The target is the bacterial NADH-quinone oxidoreductase subunit NuoE.

Target sequence: MYGQEFERRAEEIVARYPQPRGAVMPLLHLVQEQKGFIPPDAEEWIARRLGLTPSFVHGVTTFYTMYRTAPCGEYLIQLCTTVSCMLRGCDHVLEHIKNRLGIEVGETTPDGKFTLVTVECLGSCGTAPMMQVNDDYYEDMDIERVDALLDALAAGREPPFPPGPGPKRVLVGD

Starting minibinder: SHSFQYRLFKGAKNYEKGMEDFLYWLLMNEDVTFEDIVRYFKEKYGVTDKEAVREAYDHFFGQ

The predicted pose of the binder on its target:
């Protein structure tokens, strides 16, 4: 699929499952690691390898929000716009990012650095405004923190503050 | 309104883990019916929202 090393790693993954179809998600992760997103030809390859339909594999890709279904900029910004997040000012943050980057939702900056999208439901609504940049969650965002983060990323520098714990810790209390 | 994923997994200890467990269950079981998914979410998370279950079913098996 994407070279001999990819094929070898893919077969190692499949070999760990009593039923090959159990490897769908690990194979999708491997593809996204290599390509930055899940193209349709990768879904077809996985479907053939595992004895599934391409439409079913696509259903998996689109059900789980960590998979990307389109090429995007170096930094994918996903801003939560669930109704409860909007009540905490996410609309102000969204408009600020659009103005700062000079793009609309769904667009990529001309330099290829940033892609802006909105997402619903999967955020830490208790820590809104929140946004995800690639795999990192940034919570309690305001205009100042957005500018500091975007300035650093645009300059190729490390973020000026650490990411938050994300939804894995905030969905269910102990 | 909340997505069907949120409505289905709001009772899970970890949202991403809950989604992964469901996807793994779905992949390991052939001929899963709508009622199988209703039972899954009721037994696993106490969820009885059949509209959210219908959306999940249609997502994988719908038109």
């Amino acid at each position: 699929m994407y070279g001999q090393e990819f094929e070898r790693r893919a077969e190692e993954i499949v070999a760990r499952y009593p039923q090959p179809r159990g490897a769908v998600m690990p194979l999708l992760h491997l593809v996204q690691e290599q390509k930055g997103f899940i193209p349709p030809d990768a879904e077809e390859w996985i479907a053939r390898r595992l004895g599934l339909t391409p439409s079913f594999v696509h259903g998996v890709t689109t059900f789980y929000t960590m998979y990307r279904t389109a090429p995007c900029g170096e930094y994918l910004i996903q801003l939560c716009t669930t109704v409860s997040c909007m009540l905490r000012g996410c609309d102000h943050v969204l408009e600020h990012i659009k103005n700062r980057l000079g793009i609309e939702v769904g667009e990529t900056t001309p330099d290829g650095k940033f892609t802006l999208v909105t997402v619903e439901c999967l955020g830490s609504c208790g820590t809104a405004p929140m946004m995800q940049v690639n795999d990192d969650y940034y919570e309690d965002m305001d205009i100042e923190r957005v500018d500091a983060l975007l300035d650093a990323l645009a300059a190729g520098r490390e973020p000026p503050f650490p990411p938050g714990p994300g939804p894995k810790r905030v969905l269910v209390g102990d | 309104s909340h997505s069907f994923q949120y409505r289905l997994f709001k009772g899970a200890k970890n949202y991403e883990k809950g989604m992964e467990d469901f996807l793994y269950w779905l992949l390991m079981n052939e001929d899963v019916t709508f009622e199988d998914i209703v039972r899954y979410f009721k037994e696993k998370y106490g969820v009885t929202d059949k509209e959210a279950v219908r959306e999940a079913y249609d997502h994988f098996f719908g038109q």

All structures and binding changes described here are computational predictions, unconfirmed by measurement.

The first mutant of the binder is K13L+F22A+M28H. Loop residue K13 has no lasting contact, while in helix 2, F22 rests on target F63 and M28 on target Q19 and R21. Next to the starting design, the initial reference, the mutant is predicted to bind far worse. It cannot be placed reliably on the target. Losing the F22 ring may remove useful hydrophobic surface, but the three effects cannot be separated.

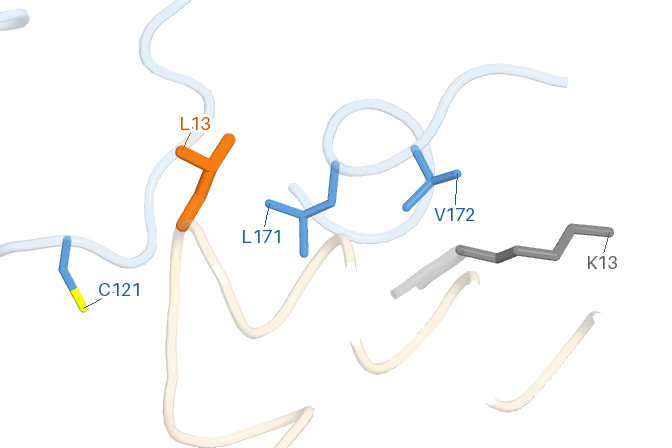
K13L overlaid on the reference pose near target C121, L171 and V172, with the old side chain gray, the new one orange and target residues blue. Dashes in these pictures mark polar contacts in a single prediction; a bond that most other predictions lack is treated as absent in the text.

L23G removes a helix 2 side chain that lies against target M25 and F63. If it were made, binding would probably be compromised. The backbone of G23 hydrogen-bonds to target Y64, but binder E20 loses its hold on that tyrosine. Glycine likely leaves a hydrophobic gap and may also loosen the helix.

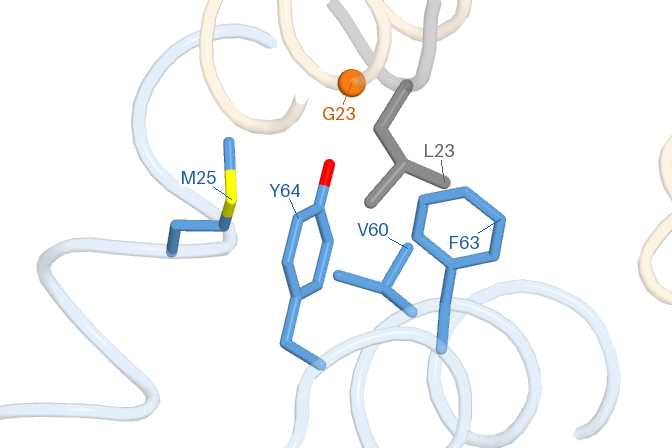
L23G with target M25, V60, F63 and Y64.

G11F alters a loop glycine that has no persistent target contact. Introduced into the reference, it produces a predicted gain in binding. F11 settles against target V170 and V172, and binder K10 forms a backbone hydrogen bond with V170. The ring probably covers nonpolar surface that glycine cannot reach. This mutant becomes the reference.

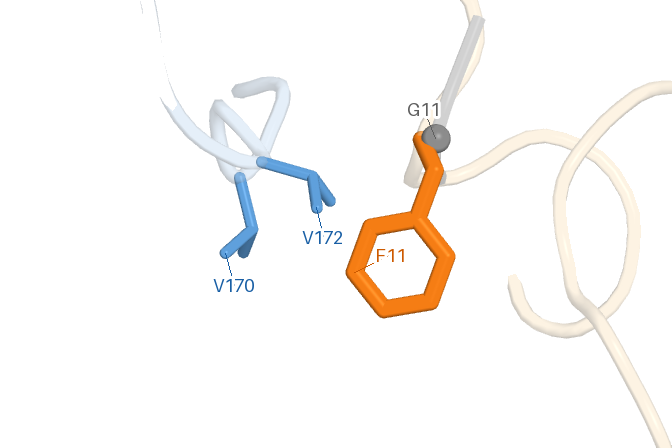
G11F with target V170 and V172, the old binder overlaid on the new pose.

In Y6H+E20M+F61Q, the original Y6 of helix 1 touches target L122 and G123, E20 of helix 2 hydrogen-bonds to target Y64, and F61 of helix 4 leans on target F56. The binder with these mutations is expected to underperform the reference badly. No dependable pose emerges. Two aromatic residues become more polar and a hydrogen-bonding carboxylate disappears, so any of the three could be responsible.

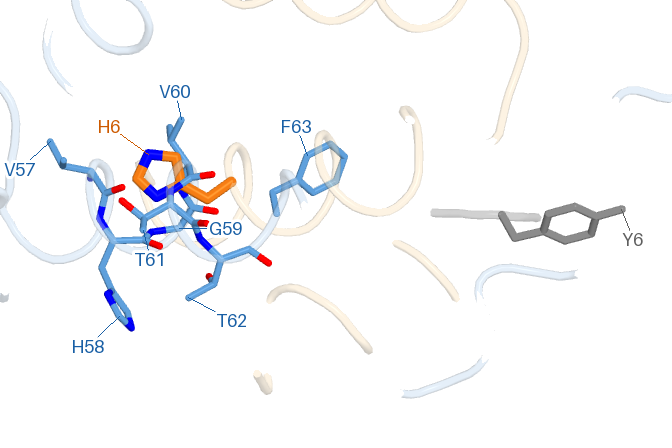
Y6H overlaid on the reference pose, with target V57 through F63.

L27F enlarges a helix 2 residue that touches target V24 and F56 and hydrogen-bonds through its backbone to target R21. In the predicted comparison, the advantage goes to the reference by a wide margin. F27 keeps these contacts and adds target M25 and V60, but binder K10 and K13 lose their backbone hydrogen bonds to target V170 and R169. Accommodating the ring may disturb the fit elsewhere, so more local contact need not mean a better design.

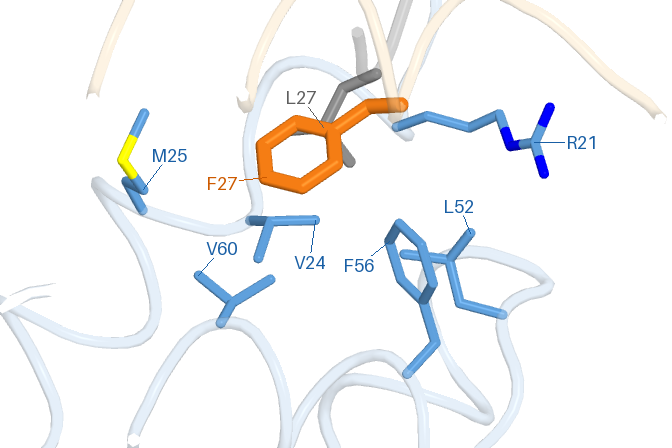
L27F with target R21, V24, M25, L52, F56 and V60.

A12K+M19S+L26T changes a loop alanine that grazes target R169 and two helix 2 residues: M19, against target F63 and Y64, and L26, against target F56. The modelled complex is much weaker than that of the reference, and its arrangement is uncertain. Small polar side chains probably cover the aromatic rings poorly, though lysine near an arginine could also contribute.

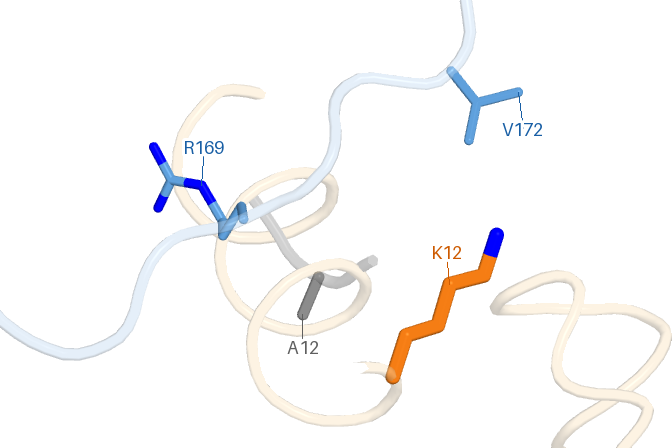
A12K overlaid on the reference pose, with target R169 and V172.

Next is E16K+Y24I+A56L. In helix 2, E16 lies on target Y64 and Y24 brushes target Y17, G22 and M25, while A56 in helix 4 has no regular partner. Next to the reference, the mutant is predicted to bind worse. L56 reaches target F63, but K16 only skims target D135, I24 loses contact, and binder E20 gives up its hydrogen bond to target Y64. The losses along helix 2 may outweigh the added packing.

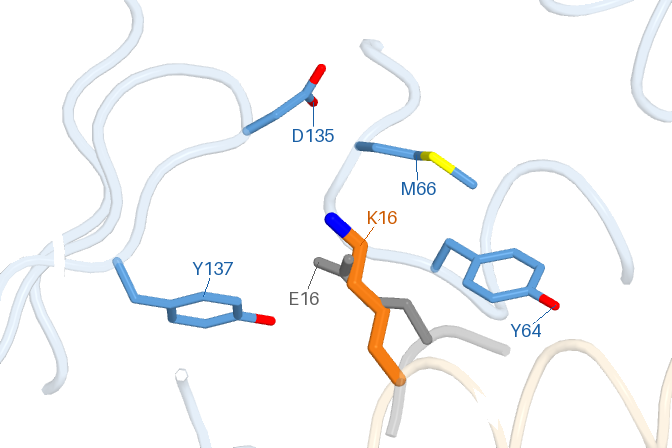
E16K with target Y64, M66, D135 and Y137.

F60L shrinks a helix 4 residue that sits against target F56, G59, V60 and F63. If it were made, binding would probably be improved. L60 keeps all these partners except F56. Binder Y6, M19 and Y24 gain contact with target C121, T65 and M25, respectively, although the K10 and K13 backbone hydrogen bonds are lost. A smaller hydrophobic side chain may let the helices seat more comfortably. F60L joins the reference.

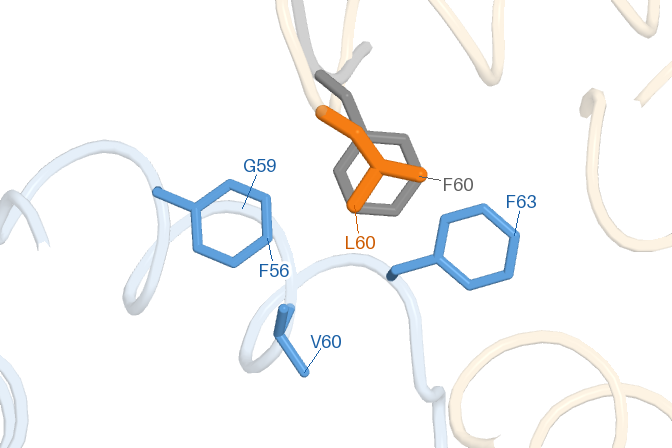
F60L with target F56, G59, V60 and F63.

L60I swaps that leucine, which touches target G59, V60 and F63, for its isomer. Introduced into the reference, it produces essentially no change in predicted binding. I60 keeps those contacts and also reaches target F56. The site seems to accept either branching pattern at this size, and leucine stays.

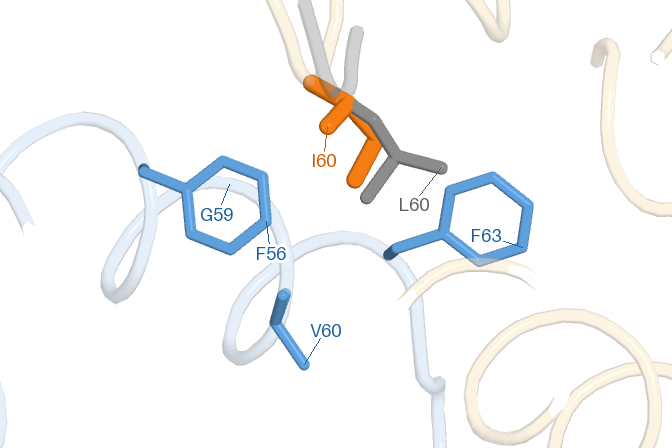
L60I with target F56, G59, V60 and F63.

In Y15M+L27S+I37M, the original Y15 of helix 2 touches target P167, and L27 now meets target V24, M25 and F56 besides its backbone bond to target R21. I37 in helix 3 makes no stable contact. The binder with these mutations is predicted to outbind the reference. Neither methionine engages the target consistently, but S27 keeps the R21 bond and the F56 contact and adds a hydrogen bond to the R21 backbone. The pose shifts, bringing binder Y24 onto target Y17 and G22 and restoring the bond from binder E20 to target Y64. A small polar residue may suit position 27, though L27S is never tested alone. All three mutations enter the reference.

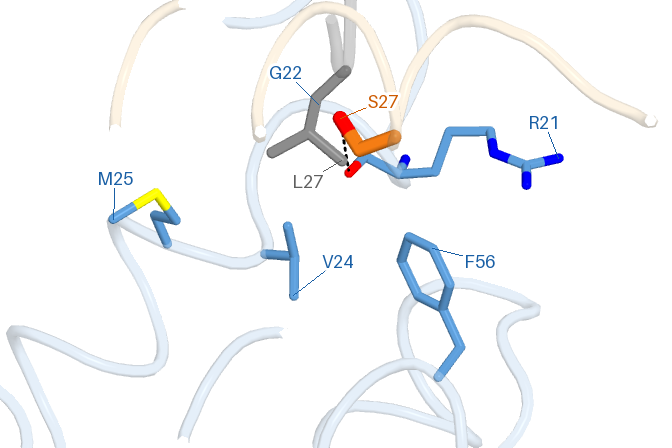
L27S with target R21, G22, V24, M25 and F56.

L60H replaces the leucine now resting on target G59 and F63. The predicted binding comparison strongly favors the reference. The mutant has no well-defined pose. Since phenylalanine, leucine and isoleucine can all be accommodated here, the likely problem is a polar ring on a surface that offers it few hydrogen-bonding partners.

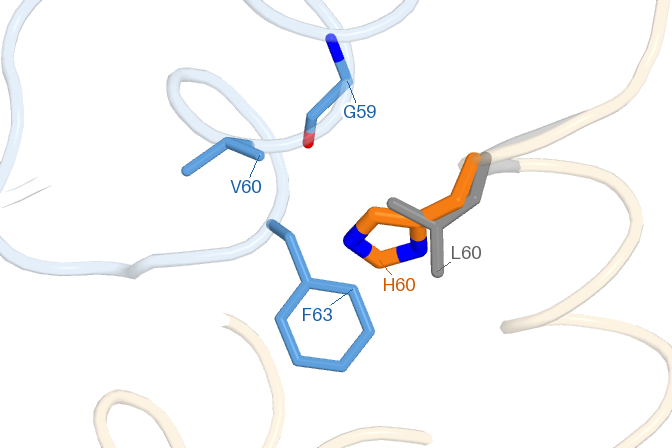
L60H overlaid on the reference pose, with target G59, V60 and F63.

N14T changes a loop residue that currently has no sustained contact. The resulting complex is expected to be about as tight as that of the reference. T14 only brushes target K168, R169 and V170, and binder A56 comes against target F63. These contacts apparently add little, and the reference is unchanged.

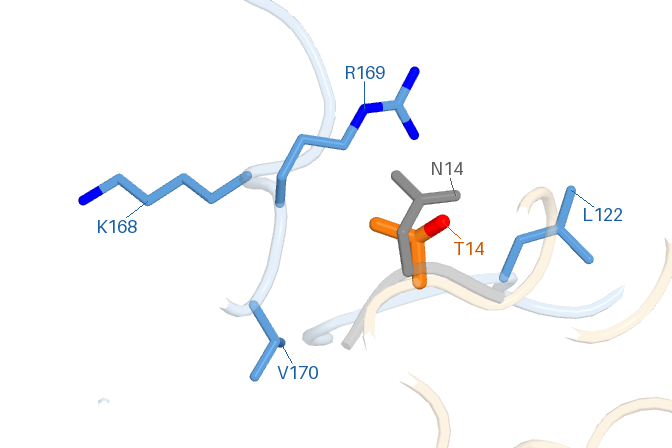
N14T with target L122, K168, R169 and V170.

M19L alters the helix 2 methionine that spans target F63, Y64 and T65. Next to the reference, it is predicted to bind far worse. L19 keeps the two aromatic partners but misses T65, while binder Q5 and E16 lose target T65 and M66, respectively. Hydrophobicity alone seems insufficient: the site probably needs methionine's reach and flexibility.

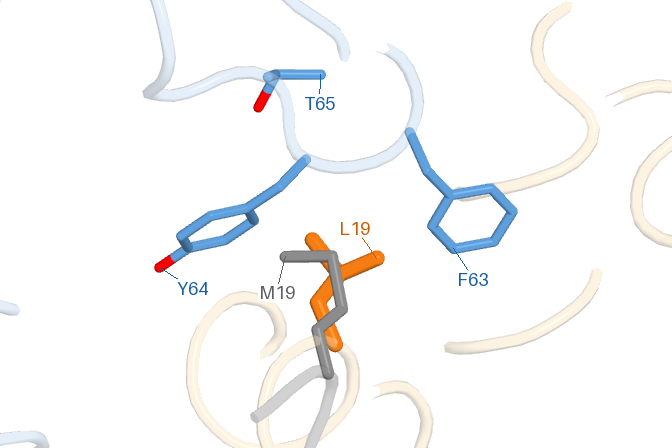
M19L with target F63, Y64 and T65.

S1W+H2S+M19L combines that mutation with two at the binder's N terminus, where S1 grazes target V83 and E120, and H2 grazes E120. If these were made, binding would probably be severely compromised. W1 forms a backbone hydrogen bond with target C121, S2 loses contact, and the losses at target T65 and M66 recur. M19L could account for the result, though the terminal mutations may contribute.

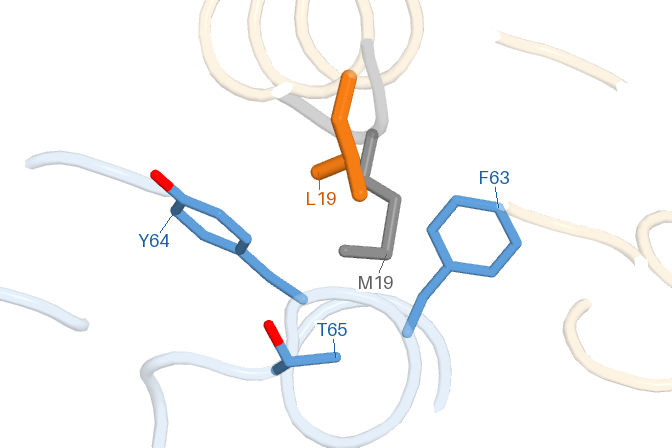
M19L in the triple mutant, with target F63, Y64 and T65.

S1D+K10W+H59Y changes the lightly engaged S1, the unengaged loop residue K10, and H59 in helix 4, which hydrogen-bonds to target T62 and packs against T62 and F63. Introduced into the reference, these mutations produce a large predicted loss in binding. D1 has no lasting contact, W10 meets target K168, and Y59 keeps the hydrogen bond but no longer packs on T62. The pose moves, and binder Q5 leaves target T65. Tyrosine may be too long here, but its effect is not isolated.

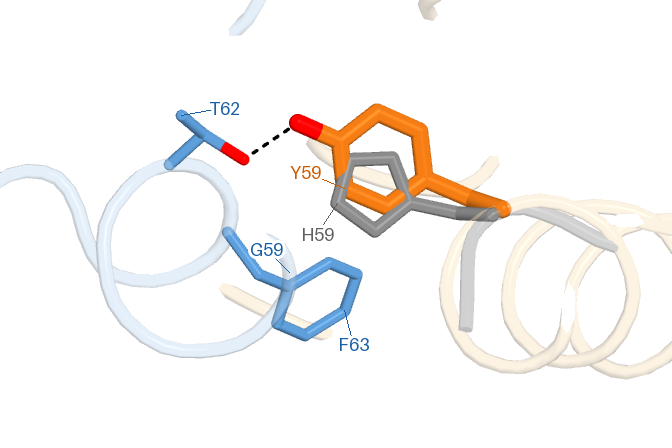
H59Y with target G59, T62 and F63, the old binder overlaid on the new pose.

In H2Y+M15D+F22I, the original H2 skims target E120, M15 has no regular partner, and F22 rests on target F63. This mutant is expected to fall far short of the reference in binding. No reliable pose is found. Both mutants that replace F22 fare this way, suggesting that its ring matters, although each carries other mutations.

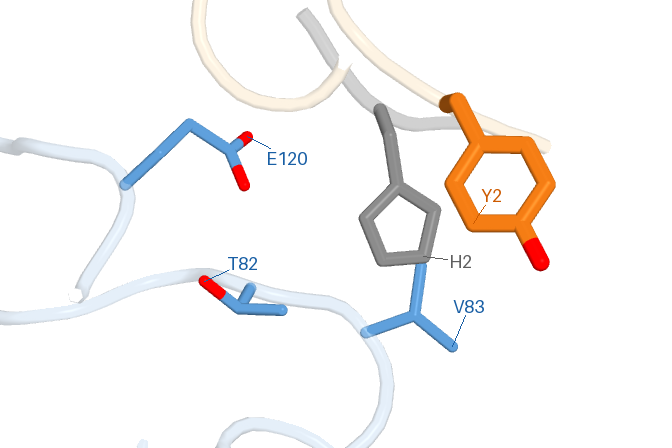
H2Y overlaid on the reference pose, with target T82, V83 and E120.

S1W alone replaces the terminal serine that lightly touches target V83 and E120. In predicted binding, the reference holds a large advantage. W1 lies against target T65, Y137 and P167 and hydrogen-bonds to target Q132, while binder Q5 loses T65. The tryptophan may displace a more useful interaction, but the contacts do not fully explain so large a loss.

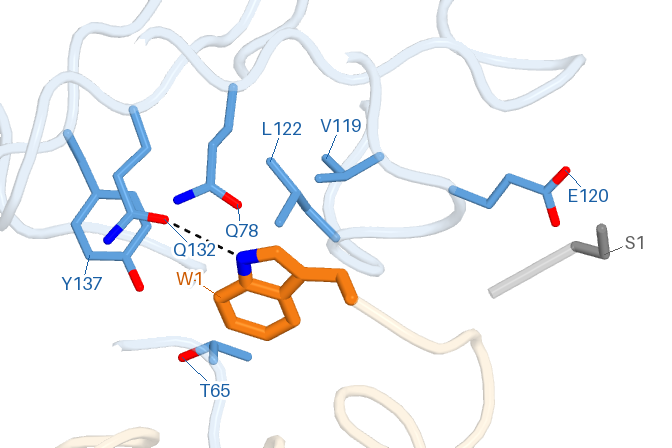
S1W with target T65, Q78, V119, E120, L122, Q132 and Y137, the old binder overlaid on the new pose.

The best design is therefore G11F+Y15M+L27S+I37M+F60L, which has a confidently modelled interface and is predicted to bind far better than the starting design.

Final sequence: SHSFQYRLFKFAKNMEKGMEDFLYWLSMNEDVTFEDMVRYFKEKYGVTDKEAVREAYDHLFGQ

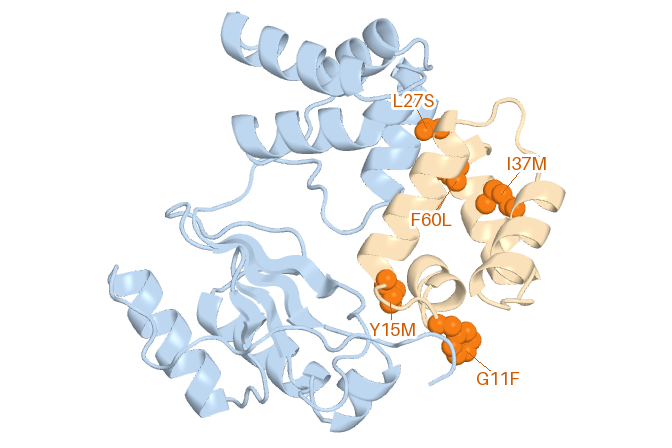
The final complex, with the target pale blue, the binder pale orange and the side chains that differ from the start as orange spheres.

The predictions favor a binder that surrounds target F63 with hydrophobic side chains, here F4, F9, M19, F22, L23 and L60, and covers target F56 with L26. Position 19 is best served by methionine, position 23 by a nonpolar side chain such as leucine, and position 60 by leucine or isoleucine. Phenylalanine at 11 helps when introduced, although its contacts are not a steady part of the final interface.

Polar residues complete the modelled site. Binder Q5 hydrogen-bonds to the backbone of target F63, E20 to target Y64, H59 to target T62 and S27 to target R21, with which binder E30 also forms a salt bridge. The predictions disfavor glycine at 23, leucine at 19, histidine at 60 and bulky rings at 1 or 27. They also caution against new contacts that come at the expense of existing ones around target Y64 and T65.